Interviewer: What is the target, and where does the binder sit?

Designer: It is an Hpt domain-containing protein from Burkholderiales. The site is a mostly helical surface with a hydrophobic centre and acidic residues around it. All structures and binding effects here are computed, not measured.

Interviewer: The target sequence is: MSTTSQNGQGFTFLDVERALDQVGDVAALHEMLDMLQDSLERDVPKIAALLAEGNVKSANRLLHALKGFIPIFCIDALCDHVTRVETFSKTASAEDVTPLYAVLRNDLEKLQSDIDHYMG

The starting minibinder, 78 residues long, is: HRRRLSRSERVRRIARRFYRLLGRLSRLIERLEREIRRIEALEEDGEATPDERRRARRAKRIADVNRRVIPFFARRNQ

This is the structural model for those sequences.
Amino acid sequence: MSTTSQNGQGFTFLDVERALDQVGDVAALHEMLDMLQDSLERDVPKIAALLAEGNVKSANRLLHALKGFIPIFCIDALCDHVTRVETFSKTASAEDVTPLYAVLRNDLEKLQSDIDHYMG
Amino acid sequence: HRRRLSRSERVRRIARRFYRLLGRLSRLIERLEREIRRIEALEEDGEATPDERRRARRAKRIADVNRRVIPFFARRNQ
């Protein structure tokens, strides 16, 4: 029984075919993915740090940016997960958001691995 | 893992990537808008083919996506 990726391209969350169809230019897509990776490297741990400080408002702002941006590049499952955590963080305490973000962080780290693998 | 860079090197790298991306997007959008204008002129004369109409719709979608991404990348420069 072979192991297949969730999207058929060998990636867990990254959807290169859909991203390229939307962007229309490979070089632009690659620059966008490099910038997304830079953003994830900064923001993924920063969201955790802000939640640990009790600063749910700033954590929500970073989650909101991810929610608006990643649908170009990622399968719906990750986009929906980001949306659920972002929406919850609008009204919940940092204490309540923290465990939900820990689960989302695991998925975002898999996205980072997908981008690394694709960009080689 | 990505190679670790100094803070000033990261800022310069991000800025270079952003301006390179803006240049690419500007050229792409201009090409798409020229094709859209050509096909719309054919449509006014009743001469656009079904294939040309499909290409114009696709060109409009691509141009829209590329315009929408600019604010997200601009915020990354801050």

Is R13F/F18W bad news for binding?

Designer: Yes, predicted binding weakens. Binder F18 rests against target M35, a contact tryptophan loses, perhaps through its bulk. Position 13 makes no lasting contact either way, though it could share the blame.

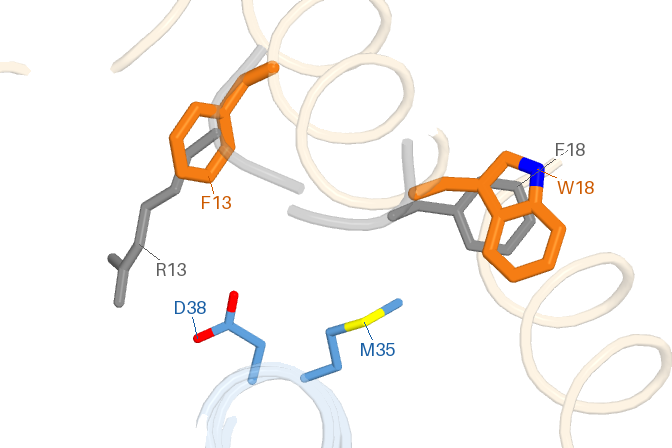
F18W and R13F near target M35 and D38, with old side chains gray, new ones orange and target residues blue. Dashes in these pictures mark polar contacts in a single prediction; the text counts only contacts that most of the models share.

Interviewer: How does F73E/R76K compare with the reference, our best design so far?

Designer: Its predicted affinity falls far short. Binder F73 lies against target M32, M35 and F69, while R76 touches target S39 and pairs with D43. The candidate has no reliable placement, plausibly because burying glutamate among hydrophobic residues is costly.

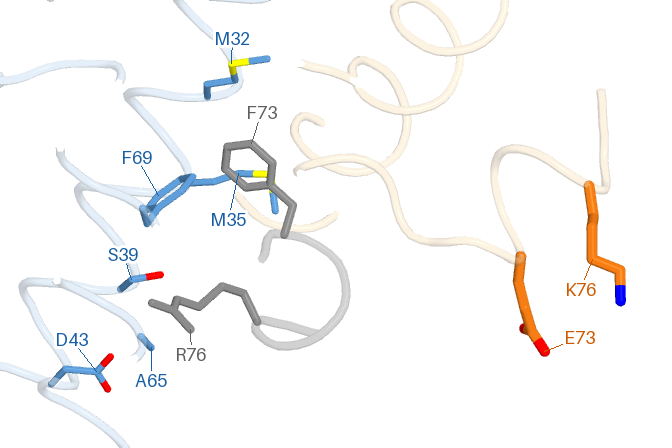
F73E/R76K laid onto the earlier pose, with target M32, M35, D43 and F69.

Interviewer: True or false: with F18Y/I62L/F73M, the binder no longer binds as well.

Designer: True, by a large predicted margin. The original residues meet target M35, G24 and the hydrophobic centre, respectively. No convincing bound arrangement emerges, and the mutations' effects cannot be separated.

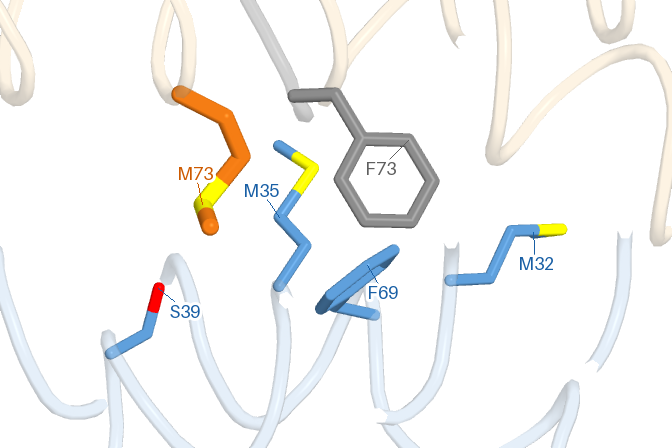
F73M beside target M32, M35, S39 and F69.

Interviewer: Is binding worse or better with L22K/V69A?

Designer: Better, as modelled, so this becomes the reference. Binder V69 touches target M32 and I72, whereas alanine meets target F69. A smaller side chain may let the helix settle closer, though L22K, without steady contact before or after, could also contribute.

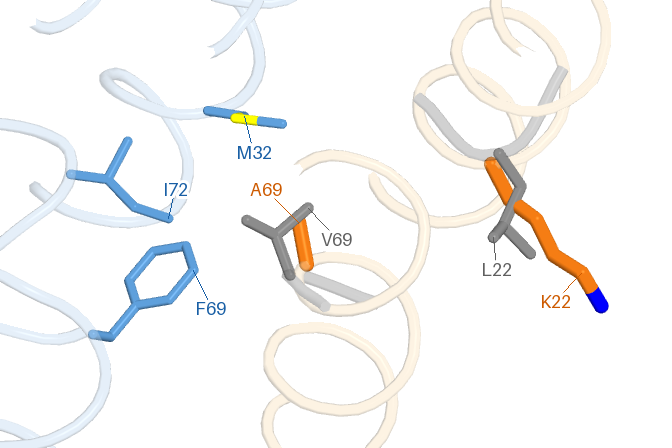
V69A and L22K, with target M32, F69 and I72.

Interviewer: Is R24K/R31Q likely to reinforce the interaction?

Designer: No, it is predicted to undermine it severely. Binder R24 lies along target A27 and A28 and forms a salt bridge with E31, while binder R31 grazes target D25. The candidate's position is uncertain, so its contacts are unknown.

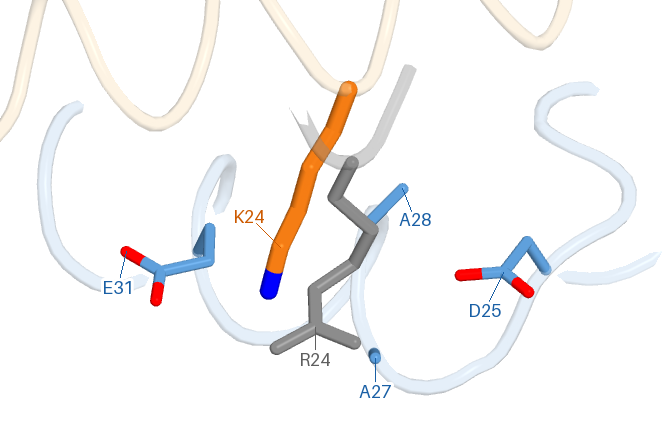
R24K beside target D25, A27, A28 and E31.

Interviewer: What is the net effect of L21N/L25K?

Designer: A large predicted loss, with no dependable docking. Both binder leucines cover target M32, and L21 also reaches E31 and M35. Polar replacements probably suit those methionines poorly.

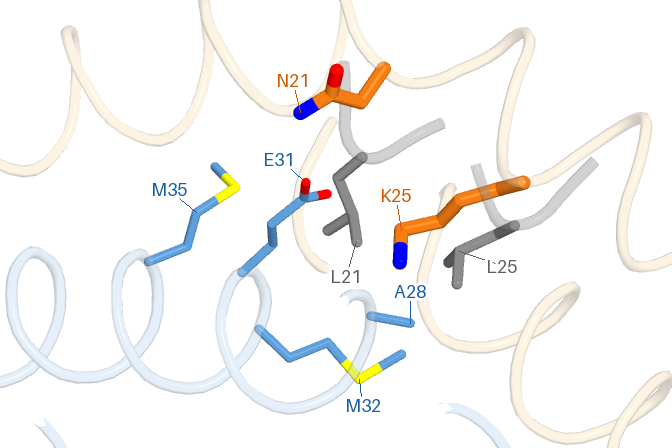
L21N/L25K laid onto the earlier pose, with target E31, M32 and M35.

Interviewer: Is L21Q alone bad news?

Designer: Yes, very bad for predicted binding. This mutation suffices to leave the binder without a clear seat, suggesting that target M32 and M35 need leucine's nonpolar surface.

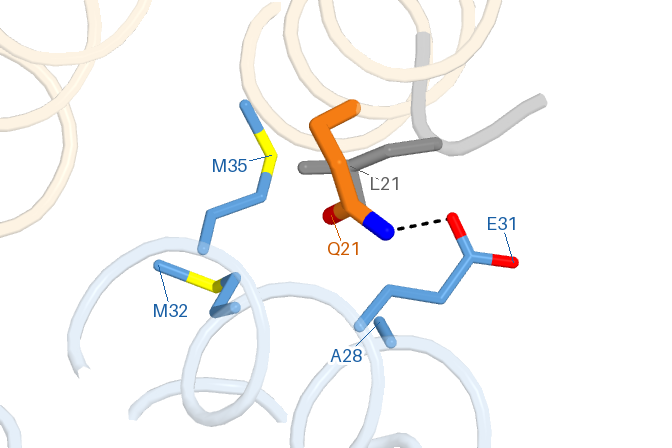
L21Q beside target A28, E31, M32 and M35.

Interviewer: How does R17K/N77F compare in affinity?

Designer: It outperforms the reference in the predictions and replaces it. Binder K17 keeps arginine's salt bridges to target D34 and D38 and its contact with M35, and adds packing against D34. Neither residue at binder position 77 makes steady contact here. Either mutation could be responsible.

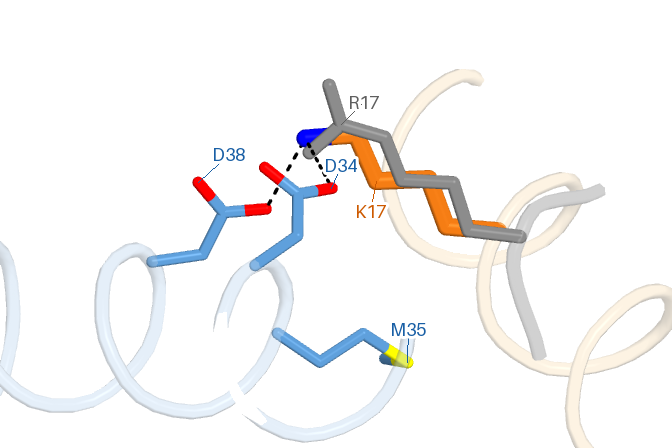
R17K beside target D34, M35 and D38.

Interviewer: True or false: P71R makes the binder bind less well.

Designer: False; it is predicted to bind better, and is kept. Position 71 itself has no stable contact in either form. However, binder V65 gains target V23, and binder R68 gains target I72 and a hydrogen bond to the G68 backbone. Binder K17 and R76 lose target M35 and S39, respectively. Removing proline may make the second helix more regular.

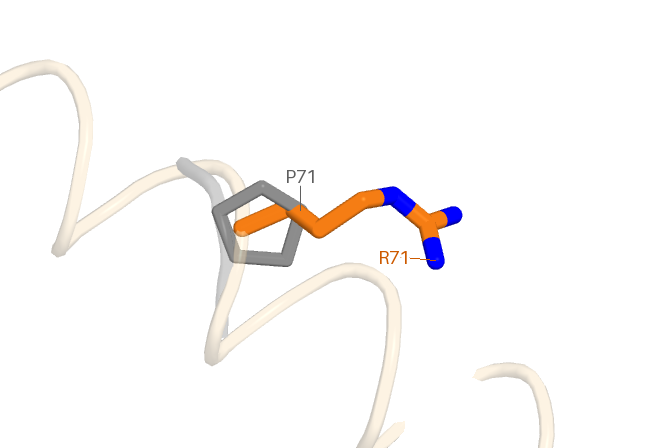
P71R, with no target residue close enough to draw.

Interviewer: Is binding worse or better with F73I/F77Y?

Designer: Much worse, as computed. At binder position 73, isoleucine keeps target M35 and F69 but loses M32 and L36. In the current reference, binder F77 reaches target M35, D38, S39 and R42; tyrosine retains only M35, adding a hydrogen bond to its backbone. Binder F72 gains target G68, but the recent gains at binder V65 and R68 vanish. Thinner packing probably explains the loss.

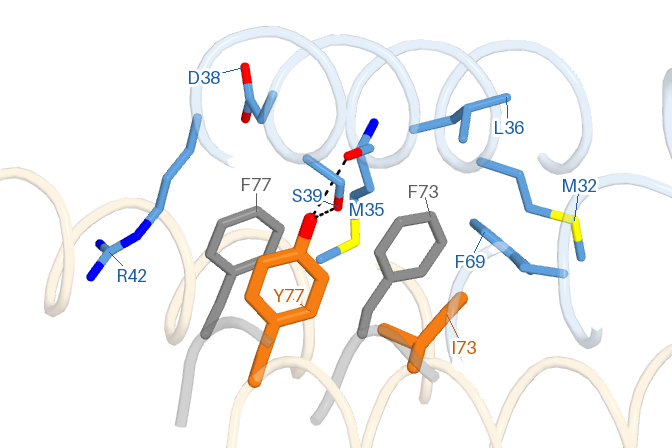
F73I/F77Y with target M32, M35, L36, R42 and F69.

Interviewer: Is E30G likely to strengthen the interaction?

Designer: No, predicted binding is about the same, and the reference stays. Neither residue at binder position 30 engages the target consistently.

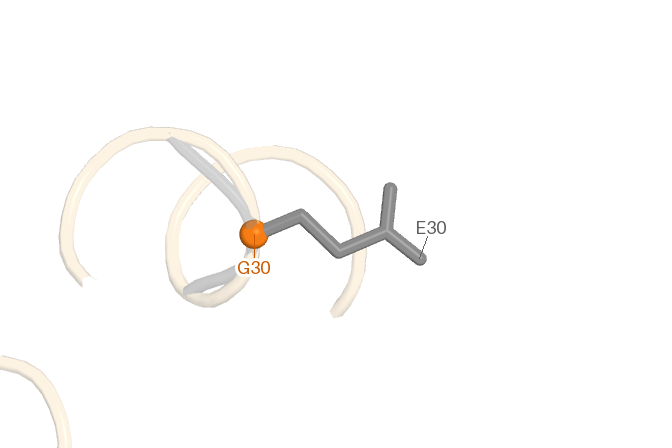
E30G, with no target residue near enough to show.

Interviewer: What is the net effect of I62L/N66F/F77H?

Designer: A large loss in modelled binding. Binder N66 hydrogen-bonds to the backbone of target V23, while phenylalanine can only lean against it. Binder position 62 shifts from target G24 to Q22, and histidine loses F77's contacts. Binder V65 and R68 also lose packing, although K17 regains target M35. No single cause is isolated.

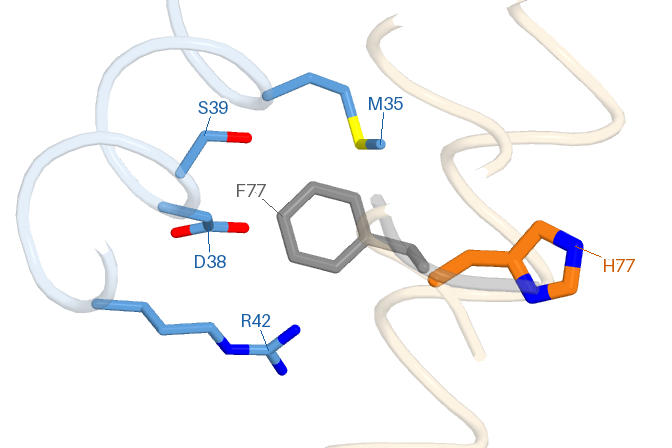
F77H beside target M35, D38, S39 and R42.

Interviewer: Is R37A bad news for binding?

Designer: No, neither good nor bad in the predictions, and it is not carried forward. Binder position 37 has no persistent target contact with either side chain.

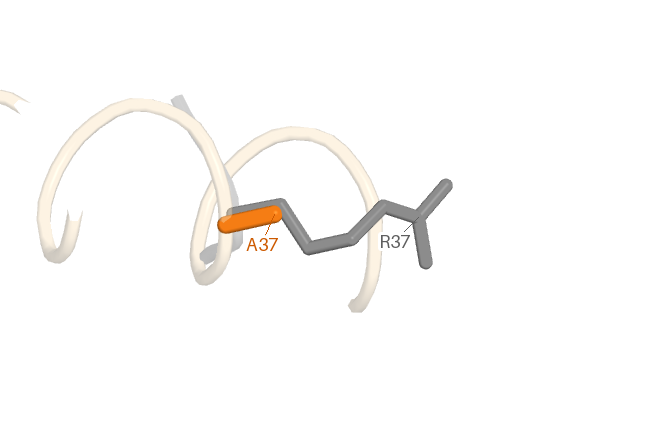
R37A, with no target residue within drawing range.

Interviewer: How does R24D/L28R/V65K measure up to the reference?

Designer: It falls far short in predicted affinity, with no trustworthy placement. Aspartate would put a like charge by target E31. Binder L28 skims target V23 and D25, and V65 nestles against target Q22, V23 and I72, where long charged side chains may fit badly.

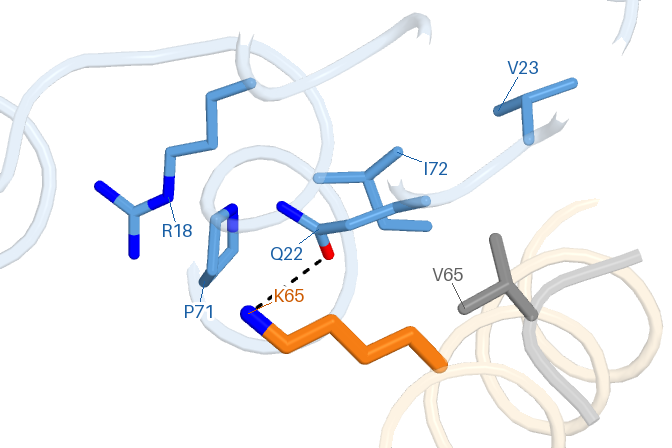
V65K beside target Q22, V23 and I72.

Interviewer: True or false: R24K on its own weakens binding.

Designer: True, it is expected to bind less well. Lysine keeps the salt bridge to target E31 but loses A27 and A28, so arginine seems to supply shape as well as charge. The drop is smaller than with R24K/R31Q, although the reference differs.

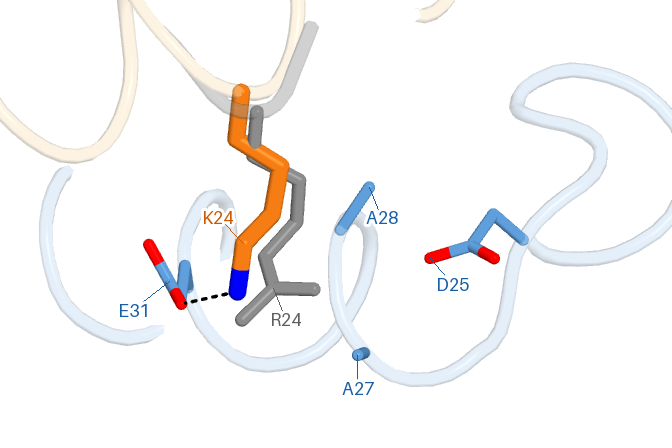
R24K with target A27, A28 and E31.

Interviewer: Is binding worse or better with K17E/L21W?

Designer: Far worse in the predictions, which find no settled complex. Glutamate would face target D34 and D38, lysine's former partners, and probably be repelled. Tryptophan may overcrowd leucine's place against target E31, M32 and M35.

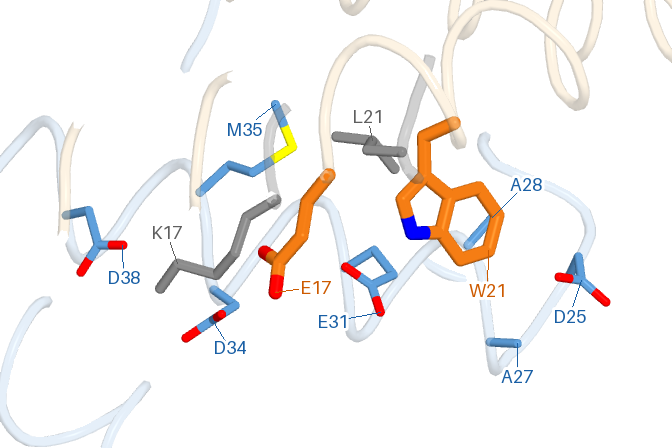
K17E/L21W with target E31, D34, M35 and D38.

Interviewer: Is L21Q/F72W likely to reinforce the interaction?

Designer: No, it is predicted to weaken it. Binder Q21 hydrogen-bonds to target E31 and D34 but loses M32, which binder N66 now touches. Binder W72 keeps target A65 and F69, adding S39 and a hydrogen bond to the A65 backbone. Meanwhile, binder R24 loses packing and R68 its hydrogen bond. L21Q alone fares worse; either tryptophan or the newer reference may cushion it here.

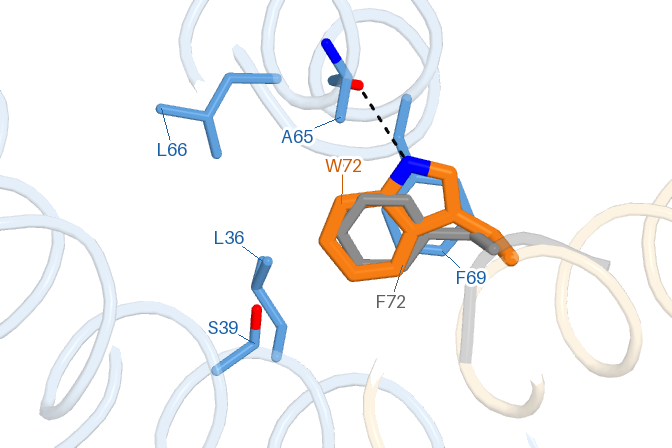
F72W beside target S39, A65 and F69.

Interviewer: What is the net effect of Y19R/A63I/N66H?

Designer: A predicted gain, and all three are kept. Histidine preserves asparagine's hydrogen bond to the backbone of target V23, while binder positions 19 and 63 remain without steady contacts. Binder K17 regains target M35, L28 settles against target D25, and R58 hydrogen-bonds to the target's D21 backbone, while I62 leaves target G24. These shifts do not reveal which mutation helps.

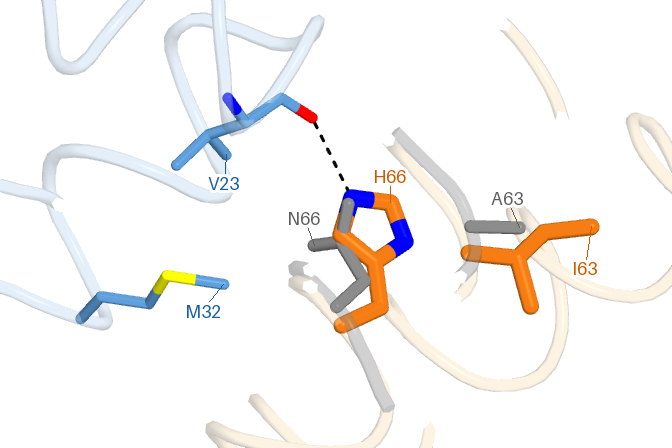
N66H and A63I, with target V23 and M32.

Interviewer: Which design is best overall?

Designer: That candidate, carrying R17K/Y19R/L22K/A63I/N66H/V69A/P71R/N77F. It is predicted to bind far better than the start, with a confidently modelled interface.

Its sequence is: HRRRLSRSERVRRIARKFRRLKGRLSRLIERLEREIRRIEALEEDGEATPDERRRARRAKRIIDVHRRAIRFFARRFQ

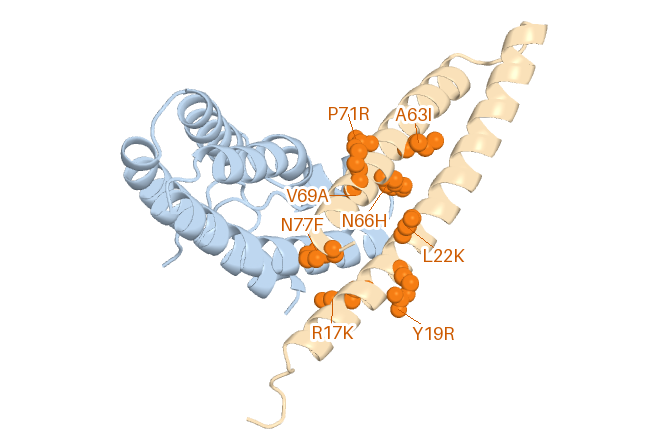
The whole final complex, with the target pale blue, the binder pale orange and side chains that differ from the start as orange spheres.

Interviewer: What does this target want from a binder?

Designer: The predictions favor hydrophobic cover over target M32, M35 and F69: binder leucines at 21 and 25, phenylalanines at 18, 72, 73 and 77, and a small residue at 69. Beside them, binder V65 fits against target V23 and I72.

Around that centre, they favor positive side chains facing acids: binder K17 at target D34 and D38, R24 at target E31, R58 at target D21, and R76 at target D43. Binder position 66 appears to suit a hydrogen-bonding side chain, and position 71 does better with arginine than proline.

They argue against polar residues at binder position 21, lysine at 24, acids at 17 or 24, and replacing F73, though those last two lessons rest on combined mutations.